# Shaping a minibinder against a PDDEXK nuclease domain

A lone tyrosine, set in a loop just past a strand, stands out among the many leucines and valines of this site. The target is a PDDEXK nuclease domain-containing protein from Actinomycetes, and the sequence shown may be one domain of it.

Target sequence: MDSDASERELEERLTLRVVETLRELGSGFSFVGRQVHFEVDGDDFYVDLLFFNWQQVRFVVVELKTTKFDPRDAGQLGFYVALVDEQMRIPELHASTVGILLVADKNETVVKYSLAGSKQPVAVSRYELSPADQAALPAEEALTRIAIDVAEND

The binder has 67 residues, with two strands between two helices.

Starting sequence: MIRIDDRELIREAIRLAFEAAREPDERGDDSFVLVKVFSDGEIRAYIYTPEELRELAREFLRERRRQ

Predicted structure:
Amino acid sequence: MDSDASERELEERLTLRVVETLRELGSGFSFVGRQVHFEVDGDDFYVDLLFFNWQQVRFVVVELKTTKFDPRDAGQLGFYVALVDEQMRIPELHASTVGILLVADKNETVVKYSLAGSKQPVAVSRYELSPADQAALPAEEALTRIAIDVAEND
Amino acid sequence: MIRIDDRELIREAIRLAFEAAREPDERGDDSFVLVKVFSDGEIRAYIYTPEELRELAREFLRERRRQ
């Protein structure tokens, strides 16, 4: 219970920060809702964050992950995008819904190399990390060692 | 301070996502942008086609029903 409760609290704080950040950017984002409910064949699904972008005229689904990336997370987001496209998007008016998965796990080296083997990035950028920012993420030495371990054991 | 909720980091990630999705005409209309932030400060964006999204969604539903 304690680790689950702490994870939920962290995710709630991150959710509020993302919403505040998107509103402050003034980049054409309107906040539609949080934990937006959909029912499909008797099952309930909740989309974490839903925005509408007025510049591109489309819905945007945002999901945050602070744990190790799992390919199933991409599948979950893809399913949520499909739900929004089916039940909220008006195809004659709106462009396709975009899904954004933000992943910042300290042990993301495995994800970086795994995706490079199956899909190439279409855009790459580098955010300059301050010393405090680097301390909050795994040390490059640990990431390098994990990457070597993965390559040698594959 | 490094956190996933850092405004500049989140802003750059979302900017990269929209930059990646800005030209859907060349790839079709529907897209899904996966943005990953790595500990060395690298941010990568990937685009999935509508067919790739459907396959990922089918896999998600299959695993959810098993749980």
């Amino acid at each position: 219970m304690d680790s689950d409760a702490s994870e939920r609290e962290l995710e709630e704080r991150l959710t509020l920060r993302v919403v505040e950040t998107l509103r402050e950017l003034g980049s054409g984002f309107s906040f539609v809702g949080r934990q937006v409910h959909f029912e499909v064949d008797g099952d309930d699904f909740y989309v974490d964050l839903l925005f509408f972008n007025w510049q591109q005229v489309r819905f945007v689904v945002v999901e945050l992950k602070t744990t190790k990336f799992d390919p199933r997370d991409a599948g979950q987001l893809g399913f949520y995008v499909a739900l929004v496209d089916e039940q909220m998007r008006i195809p004659e008016l709106h462009a396709s819904t975009v899904g954004i998965l933000l992943v910042a796990d300290k042990n993301e080296t495995v994800v970086k190399y795994s995706l490079a083997g199956s899909k190439q990035p279409v855009a790459v950028s580098r955010y300059e990390l301050s010393p405090a920012d680097q301390a909050a993420l795994p040390a490059e030495e640990a990431l390098t060692r994990i990457a070597i371990d993965v390559a040698e054991n594959d | 301070m490094i956190r996933i909720d850092d405004r500049e980091l989140i802003r750059e990630a979302i900017r990269l996502a929209f930059e990646a999705a800005r030209e859907p005409d060349e790839r079709g209309d529907d897209s899904f942008v996966l943005v990953k932030v790595f500990s060395d400060g690298e941010i990568r964006a990937y685009i999935y086609t509508p067919e790739e999204l459907r396959e990922l969604a089918r896999e998600f539903l299959r695993e959810r029903r098993r749980q």

All structures and binding effects described here are predicted by computation, and none has been measured. Each step mutates the best design so far and is compared with it.

## 1. Positions 2 and 13

The binder takes valine in place of Ile2, in its opening loop, and leucine in place of Ala13, in its first helix. The starting design has no reliable pose, so neither old residue has known contacts. Predicted affinity falls. The variant cannot be placed either, leaving no contacts to explain the loss.

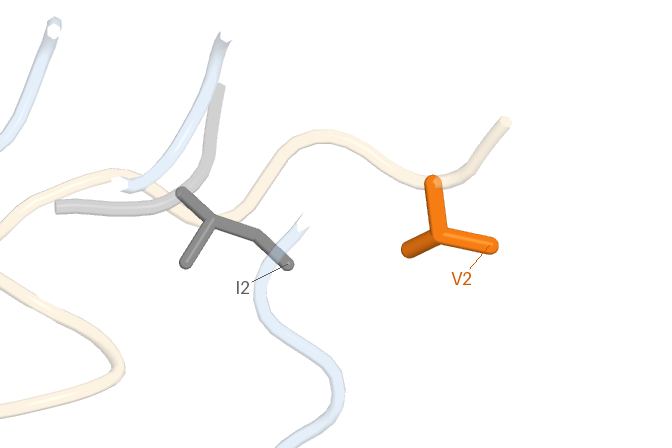
Valine (orange) in place of Ile2 (gray), with the old binder laid onto the new pose and no target residue (blue in other close-ups) near enough to draw. Dashes in these pictures mark polar contacts in a single prediction; the text counts only contacts that most of the models share.

## 2. Positions 2 and 38

Next come leucine in place of Ile2 and methionine in place of Phe38, on the first strand, both without known partners. Predicted binding is reduced. The pose stays uncertain, and the effect of changed branching cannot be separated from that of a lost aromatic ring.

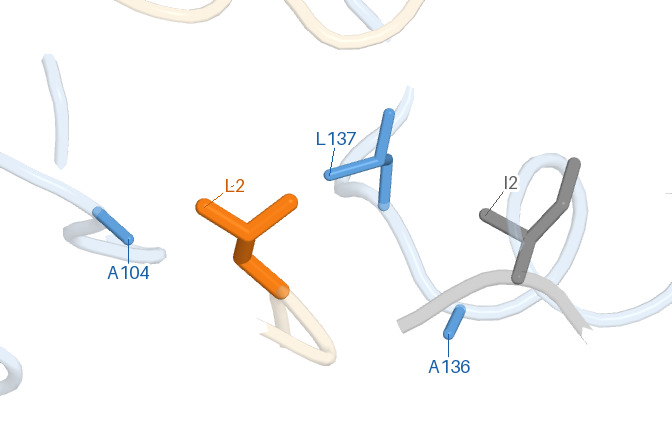
Leucine in place of Ile2 near target Ala104, Ala136 and Leu137, with the old binder laid onto the new pose.

## 3. Positions 35 and 41

This step puts aspartate in place of Val35 and valine in place of Gly41, one on each strand, again with no contacts to go on. The variant is inferior by the score and remains unplaced. Aspartate generally suits strands poorly, though the loss of a flexible glycine may also matter.

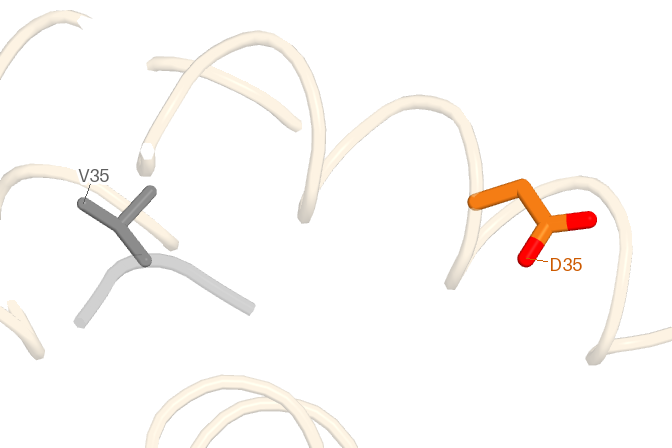
Aspartate in place of Val35, with the old binder laid onto the new pose and no target residue close enough to show.

## 4. Position 30

Asparagine in place of Asp30 removes a charge from a binder loop whose partners are unknown. Predicted binding is essentially unchanged. No dependable pose emerges, and the starting design is retained.

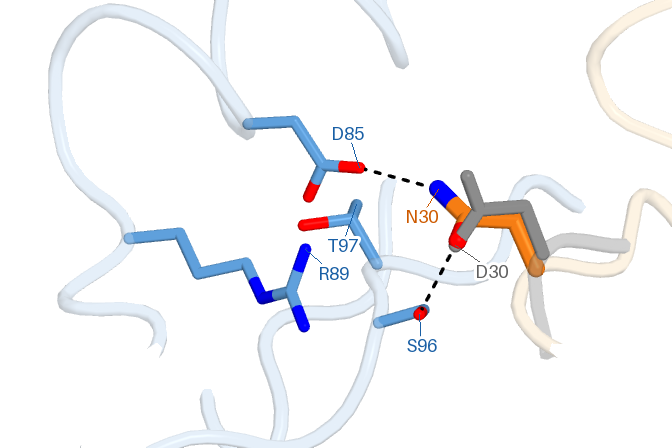
Asparagine in place of Asp30, with target Asp85, Arg89, Ser96 and Thr97.

## 5. Positions 16 and 29

The mutations are proline in place of Leu16, in the first helix, and glutamate in place of Asp29, in the following loop. Neither old residue has assignable contacts. Predicted affinity decreases, and the pose is still unresolved. A mid-helix proline breaks backbone hydrogen bonding, which is one plausible cause.

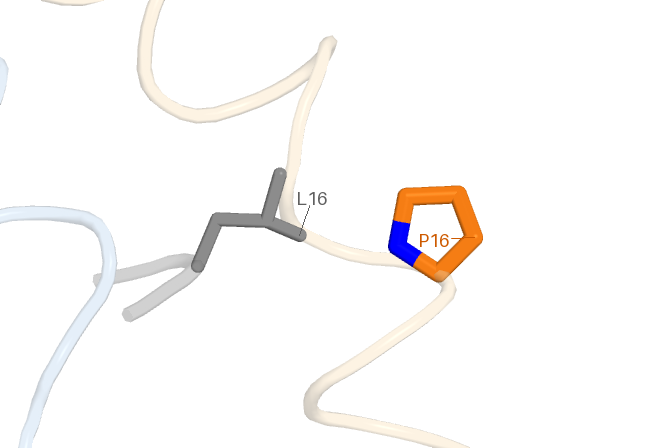
Proline in place of Leu16, with the old binder laid onto the new pose and no target residue within drawing range.

## 6. Position 18

Tryptophan in place of Phe18 enlarges an aromatic residue of the first helix that has no established partners. Predicted affinity rises, and this becomes the best design so far. The binder now has a credible pose, with Trp18 against target Phe29, Asn53, Gln56 and Val60. The broad indole, hydrophobic but bearing a polar NH, probably suits this mixed patch better than a phenyl ring.

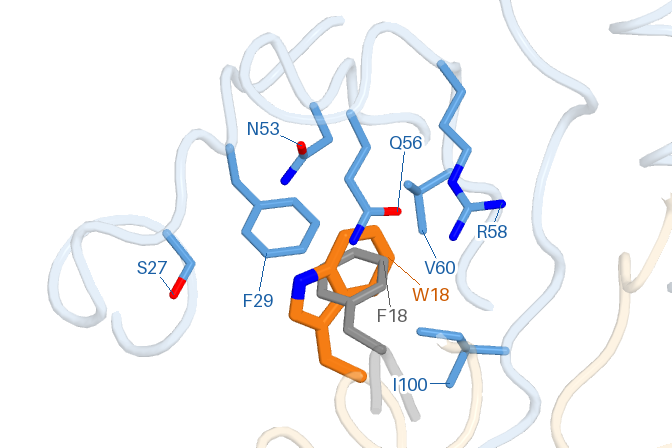
Tryptophan in place of Phe18, with target residues including Phe29, Asn53, Gln56 and Val60.

## 7. Position 12, methionine

Consider methionine in place of Glu12, a first-helix residue that hydrogen-bonds to target Ser125 and rests against it and Tyr127. Predicted affinity falls sharply, and the pose becomes uncertain. Methionine has similar length but is a poor hydrogen-bond acceptor, suggesting that the polar contact matters in this design.

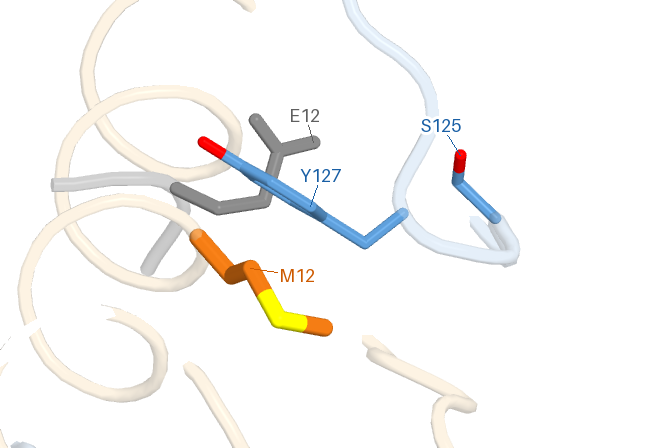
Methionine in place of Glu12, with target Ser125 and Tyr127.

## 8. Position 12, tryptophan

Tryptophan in place of Glu12 alters the same contact with target Ser125 and Tyr127. Predicted binding is greatly reduced, with no trustworthy pose. A flexible hydrophobic chain and a bulky ring both fail, which points to the missing carboxylate as the likely shared cause.

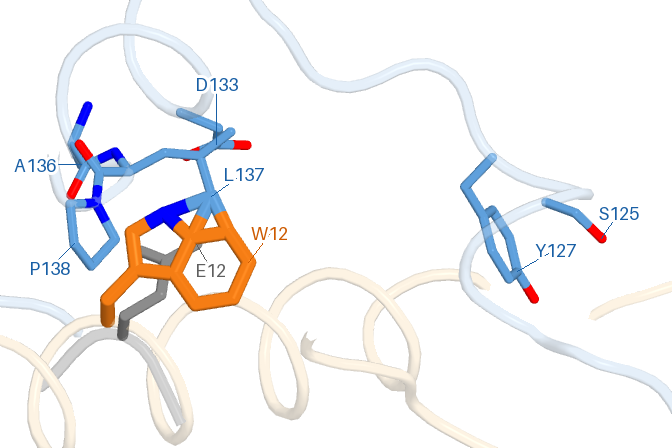
Tryptophan in place of Glu12, with target residues including Ser125, Tyr127, Asp133 and Leu137.

## 9. Positions 18 and 56

This step combines leucine in place of Trp18 with alanine in place of Leu56, in the second helix. Trp18 covers the patch around target Phe29, while Leu56 touches target Pro71. The variant is inferior by the score and loses its defined pose. Both mutations remove packing surface, so either could be responsible.

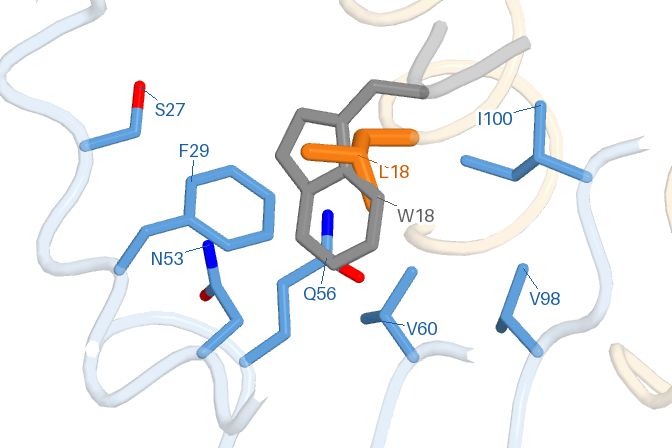
Leucine in place of Trp18, with target residues including Phe29, Asn53, Gln56 and Val60.

## 10. Positions 35 and 60

The binder takes isoleucine in place of Val35 and histidine in place of Phe60. Val35 pairs through its backbone with target Leu101 and Val103 and touches Leu102. Phe60, in the second helix, lies on target Gly75, Gln76 and Phe79. Predicted affinity decreases steeply, and the placement is no longer reliable. Isoleucine may crowd the paired strands, or histidine may be too polar for the target helix.

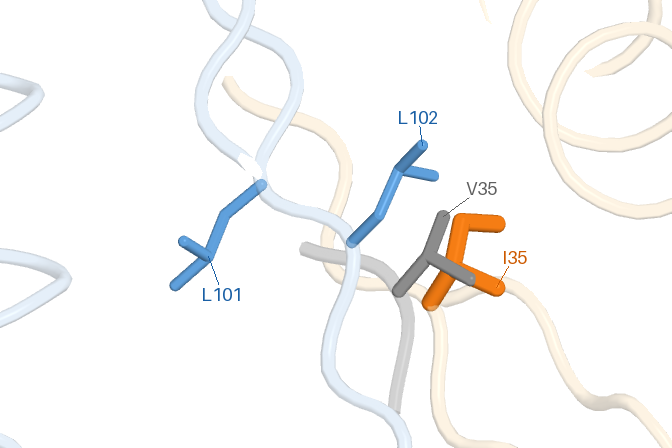
Isoleucine in place of Val35, with target Leu101 and Leu102.

## 11. Position 37

Lysine in place of Val37 changes a strand residue whose backbone hydrogen-bonds to that of target Val103. The result is far inferior by the score, with no clear pose. Backbone pairing still depends on side chains: valine favors strand geometry, whereas lysine probably brings a charge into nonpolar surroundings.

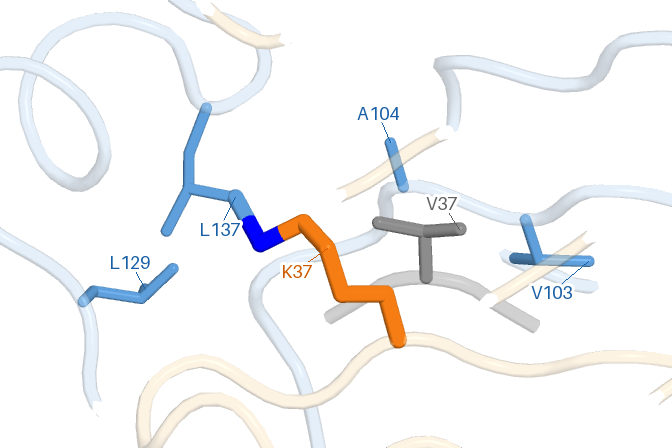
Lysine in place of Val37, with target Val103, Ala104, Leu129 and Leu137.

## 12. Position 9

Here the first helix receives aspartate in place of Leu9, which leans on target Tyr127, the site's lone tyrosine. Predicted affinity falls a long way, and the binder cannot be positioned with confidence. A short, charged group is presumably a poor substitute for leucine against an aromatic ring.

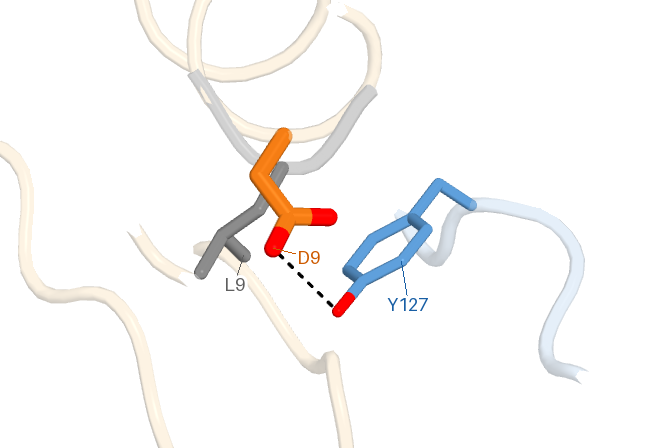
Aspartate in place of Leu9, with target Tyr127.

## 13. Position 17

Glycine in place of Ala17 removes a methyl group where the first helix meets target Ile100. Predicted binding is strongly reduced, and the pose is in doubt. Glycine likely both sacrifices that contact and loosens the helix right beside binder Trp18.

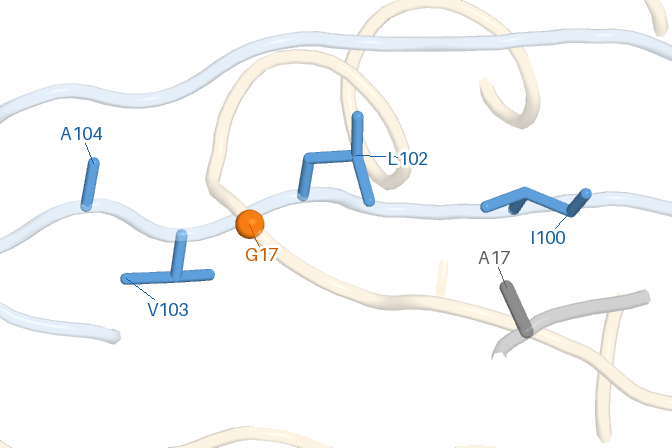
Glycine in place of Ala17 near target Ile100, Leu102, Val103 and Ala104, with the variant laid onto the earlier design's pose.

## 14. Position 60

Tryptophan in place of Phe60 enlarges the ring lying on target Gly75, Gln76 and Phe79. Predicted binding is about unchanged, so phenylalanine stays. Tryptophan keeps those partners and adds target Phe45 and Arg72, but the pose shifts. Binder Ile2 leaves target Leu129, and binder Asp5 loses its salt bridge to target Arg13 and backbone hydrogen bond to target Arg17. The local gain and distant losses may cancel.

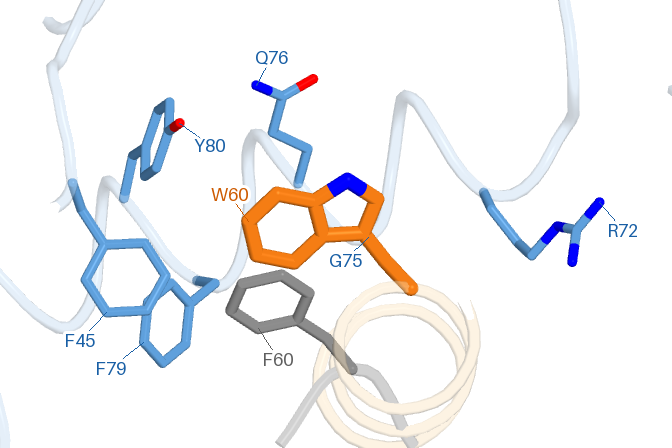
Tryptophan in place of Phe60, with target Phe45, Arg72, Gly75, Gln76, Phe79 and Tyr80.

## 15. Positions 7 and 31

The mutations are glutamate in place of Arg7, at the start of the first helix, and alanine in place of Ser31, in a loop. Arg7 forms a salt bridge with target Glu24, and Ser31 grazes target Thr97, Val98 and Gly99. Predicted affinity decreases, leaving no dependable pose. Repulsion from target Glu24 is a reasonable guess, although the alanine may contribute.

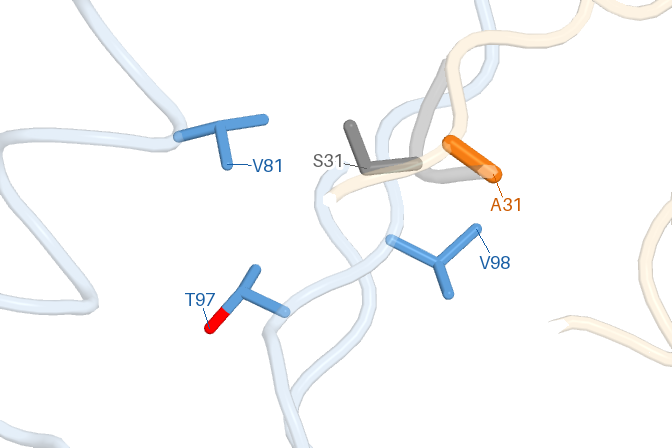
Alanine in place of Ser31, with target Val81, Thr97 and Val98.

## 16. Positions 4 and 34

This step puts valine in place of Ile4, a loop residue touching target Leu10 and Ala104, and tyrosine in place of Leu34, a strand residue touching target Phe69 and Leu101. Predicted binding is reduced. In a shifted pose, Val4 only brushes target Arg17, and Tyr34 scarcely reaches target Gly99 and Leu101. Binder Ile2 and Asp5 lose the same contacts as in step 14. Poorer hydrophobic packing at either mutated position could explain the result.

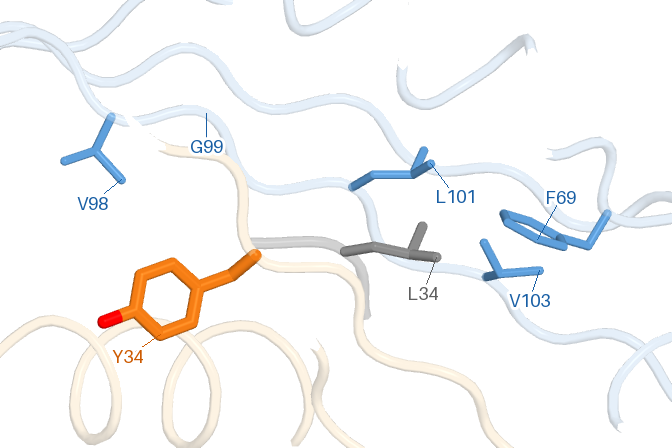
Tyrosine in place of Leu34, with target Phe69, Val98, Gly99, Leu101 and Val103.

## 17. Position 20

Leucine in place of Ala20 lengthens a first-helix side chain that only just reaches target Val122. Predicted affinity increases, and Leu20 joins Trp18 in the best design so far. Leucine now sits against that valine, probably filling a hydrophobic gap. Binder Val37 and Ala57 also gain contacts with target Ala104 and Gly75, respectively. These gains apparently outweigh the loss of binder Arg7's salt bridge and of packing by binder Ile10 on target Val18 and binder Glu12 on target Ser125.

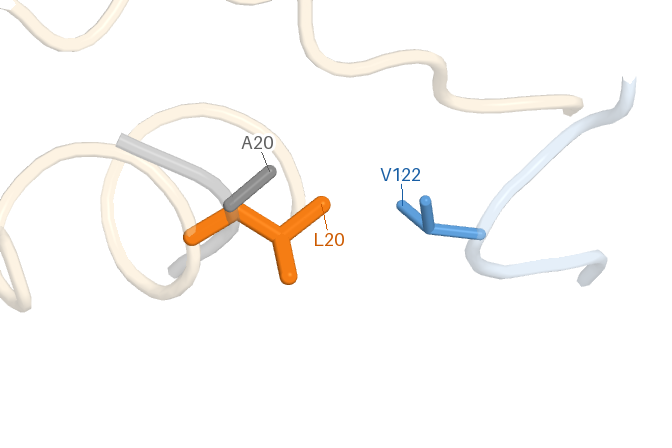
Leucine in place of Ala20, with target Val122.

## 18. Position 61

Histidine in place of Leu61 changes a second-helix residue resting on target Phe79. The variant is far inferior by the score. Histidine finds no lasting partner. Although binder Phe32 gains target Gly78, binder Tyr48 and Ala57 part from target Ala74 and Gly75. The more polar ring seems to weaken the packing between the two proteins' helices.

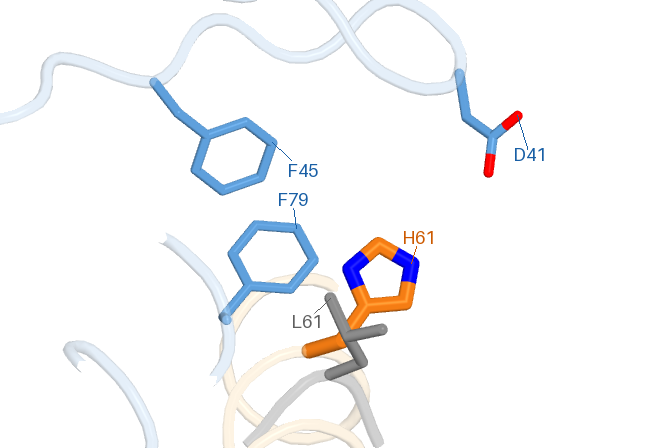
Histidine in place of Leu61, with target Asp41, Phe45 and Phe79.

## 19. Positions 7 and 44

The binder takes proline in place of Arg7 and serine in place of Arg44. Arg7 now lies against the similarly charged target Arg17, while Arg44, on the second strand, touches target Val124. Predicted affinity rises sharply, and both mutations are kept.

The pose shifts, setting Pro7 on target Thr21 and Leu25, while Ser44 skims target Pro121, Ala123 and Val124. Binder Ile4 trades target Leu10 for Leu14 and Leu102. Proline is usually tolerated at the start of a helix, and here it may replace repulsion with nonpolar packing, although binder Arg3 now approaches target Arg17 instead of Arg13. Neither mutation is tested alone, so the credit belongs to the pair.

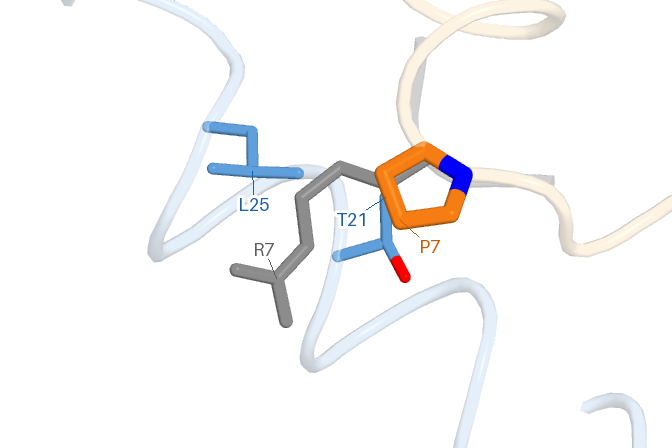
Proline in place of Arg7 near target Thr21 and Leu25, with the old binder laid onto the new pose.

## What this target wants from a binder

The best design overall comes from step 19 and carries Pro7, Trp18, Leu20 and Ser44. Its predicted binding is greatly improved over the start, and its modelled interface is confident.

Final sequence: MIRIDDPELIREAIRLAWELAREPDERGDDSFVLVKVFSDGEISAYIYTPEELRELAREFLRERRRQ

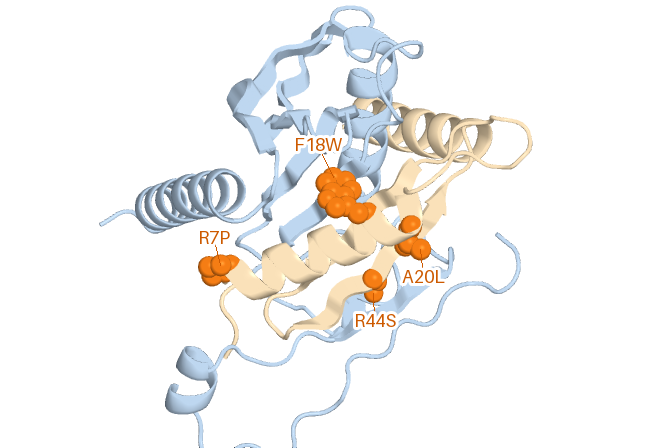
The final complex, with the target pale blue, the binder pale orange and side chains that differ from the start as orange spheres.

The predictions favor a binder that pairs with two target strands. Binder Val33, Val35, Val37 and Ser39 make backbone hydrogen bonds along target Gly99 to Val103, while binder Gly41, Ile43 and Ala45 do so along target Val122 to Tyr127. Salt bridges surround this core, including binder Asp40 and Glu42 with target Lys106, though no step tests that pair.

In the first helix, the predictions favor tryptophan at 18 against target Phe29, leucine at 9 against target Tyr127, alanine over glycine at 17, and proline at 7 together with strand Ser44. Glutamate at 12 and leucine at 20 are favored in earlier poses, but neither is a clear contact in the final one. The second helix does best with nonpolar residues facing target Phe79 and Phe45: phenylalanine or tryptophan at 60, and leucine at 61.

The predictions argue against aspartate at 9, lysine at 37, histidine at 61 and hydrophobic replacements for Glu12. They appear to reward a larger side chain where its added packing outweighs whatever it disturbs elsewhere.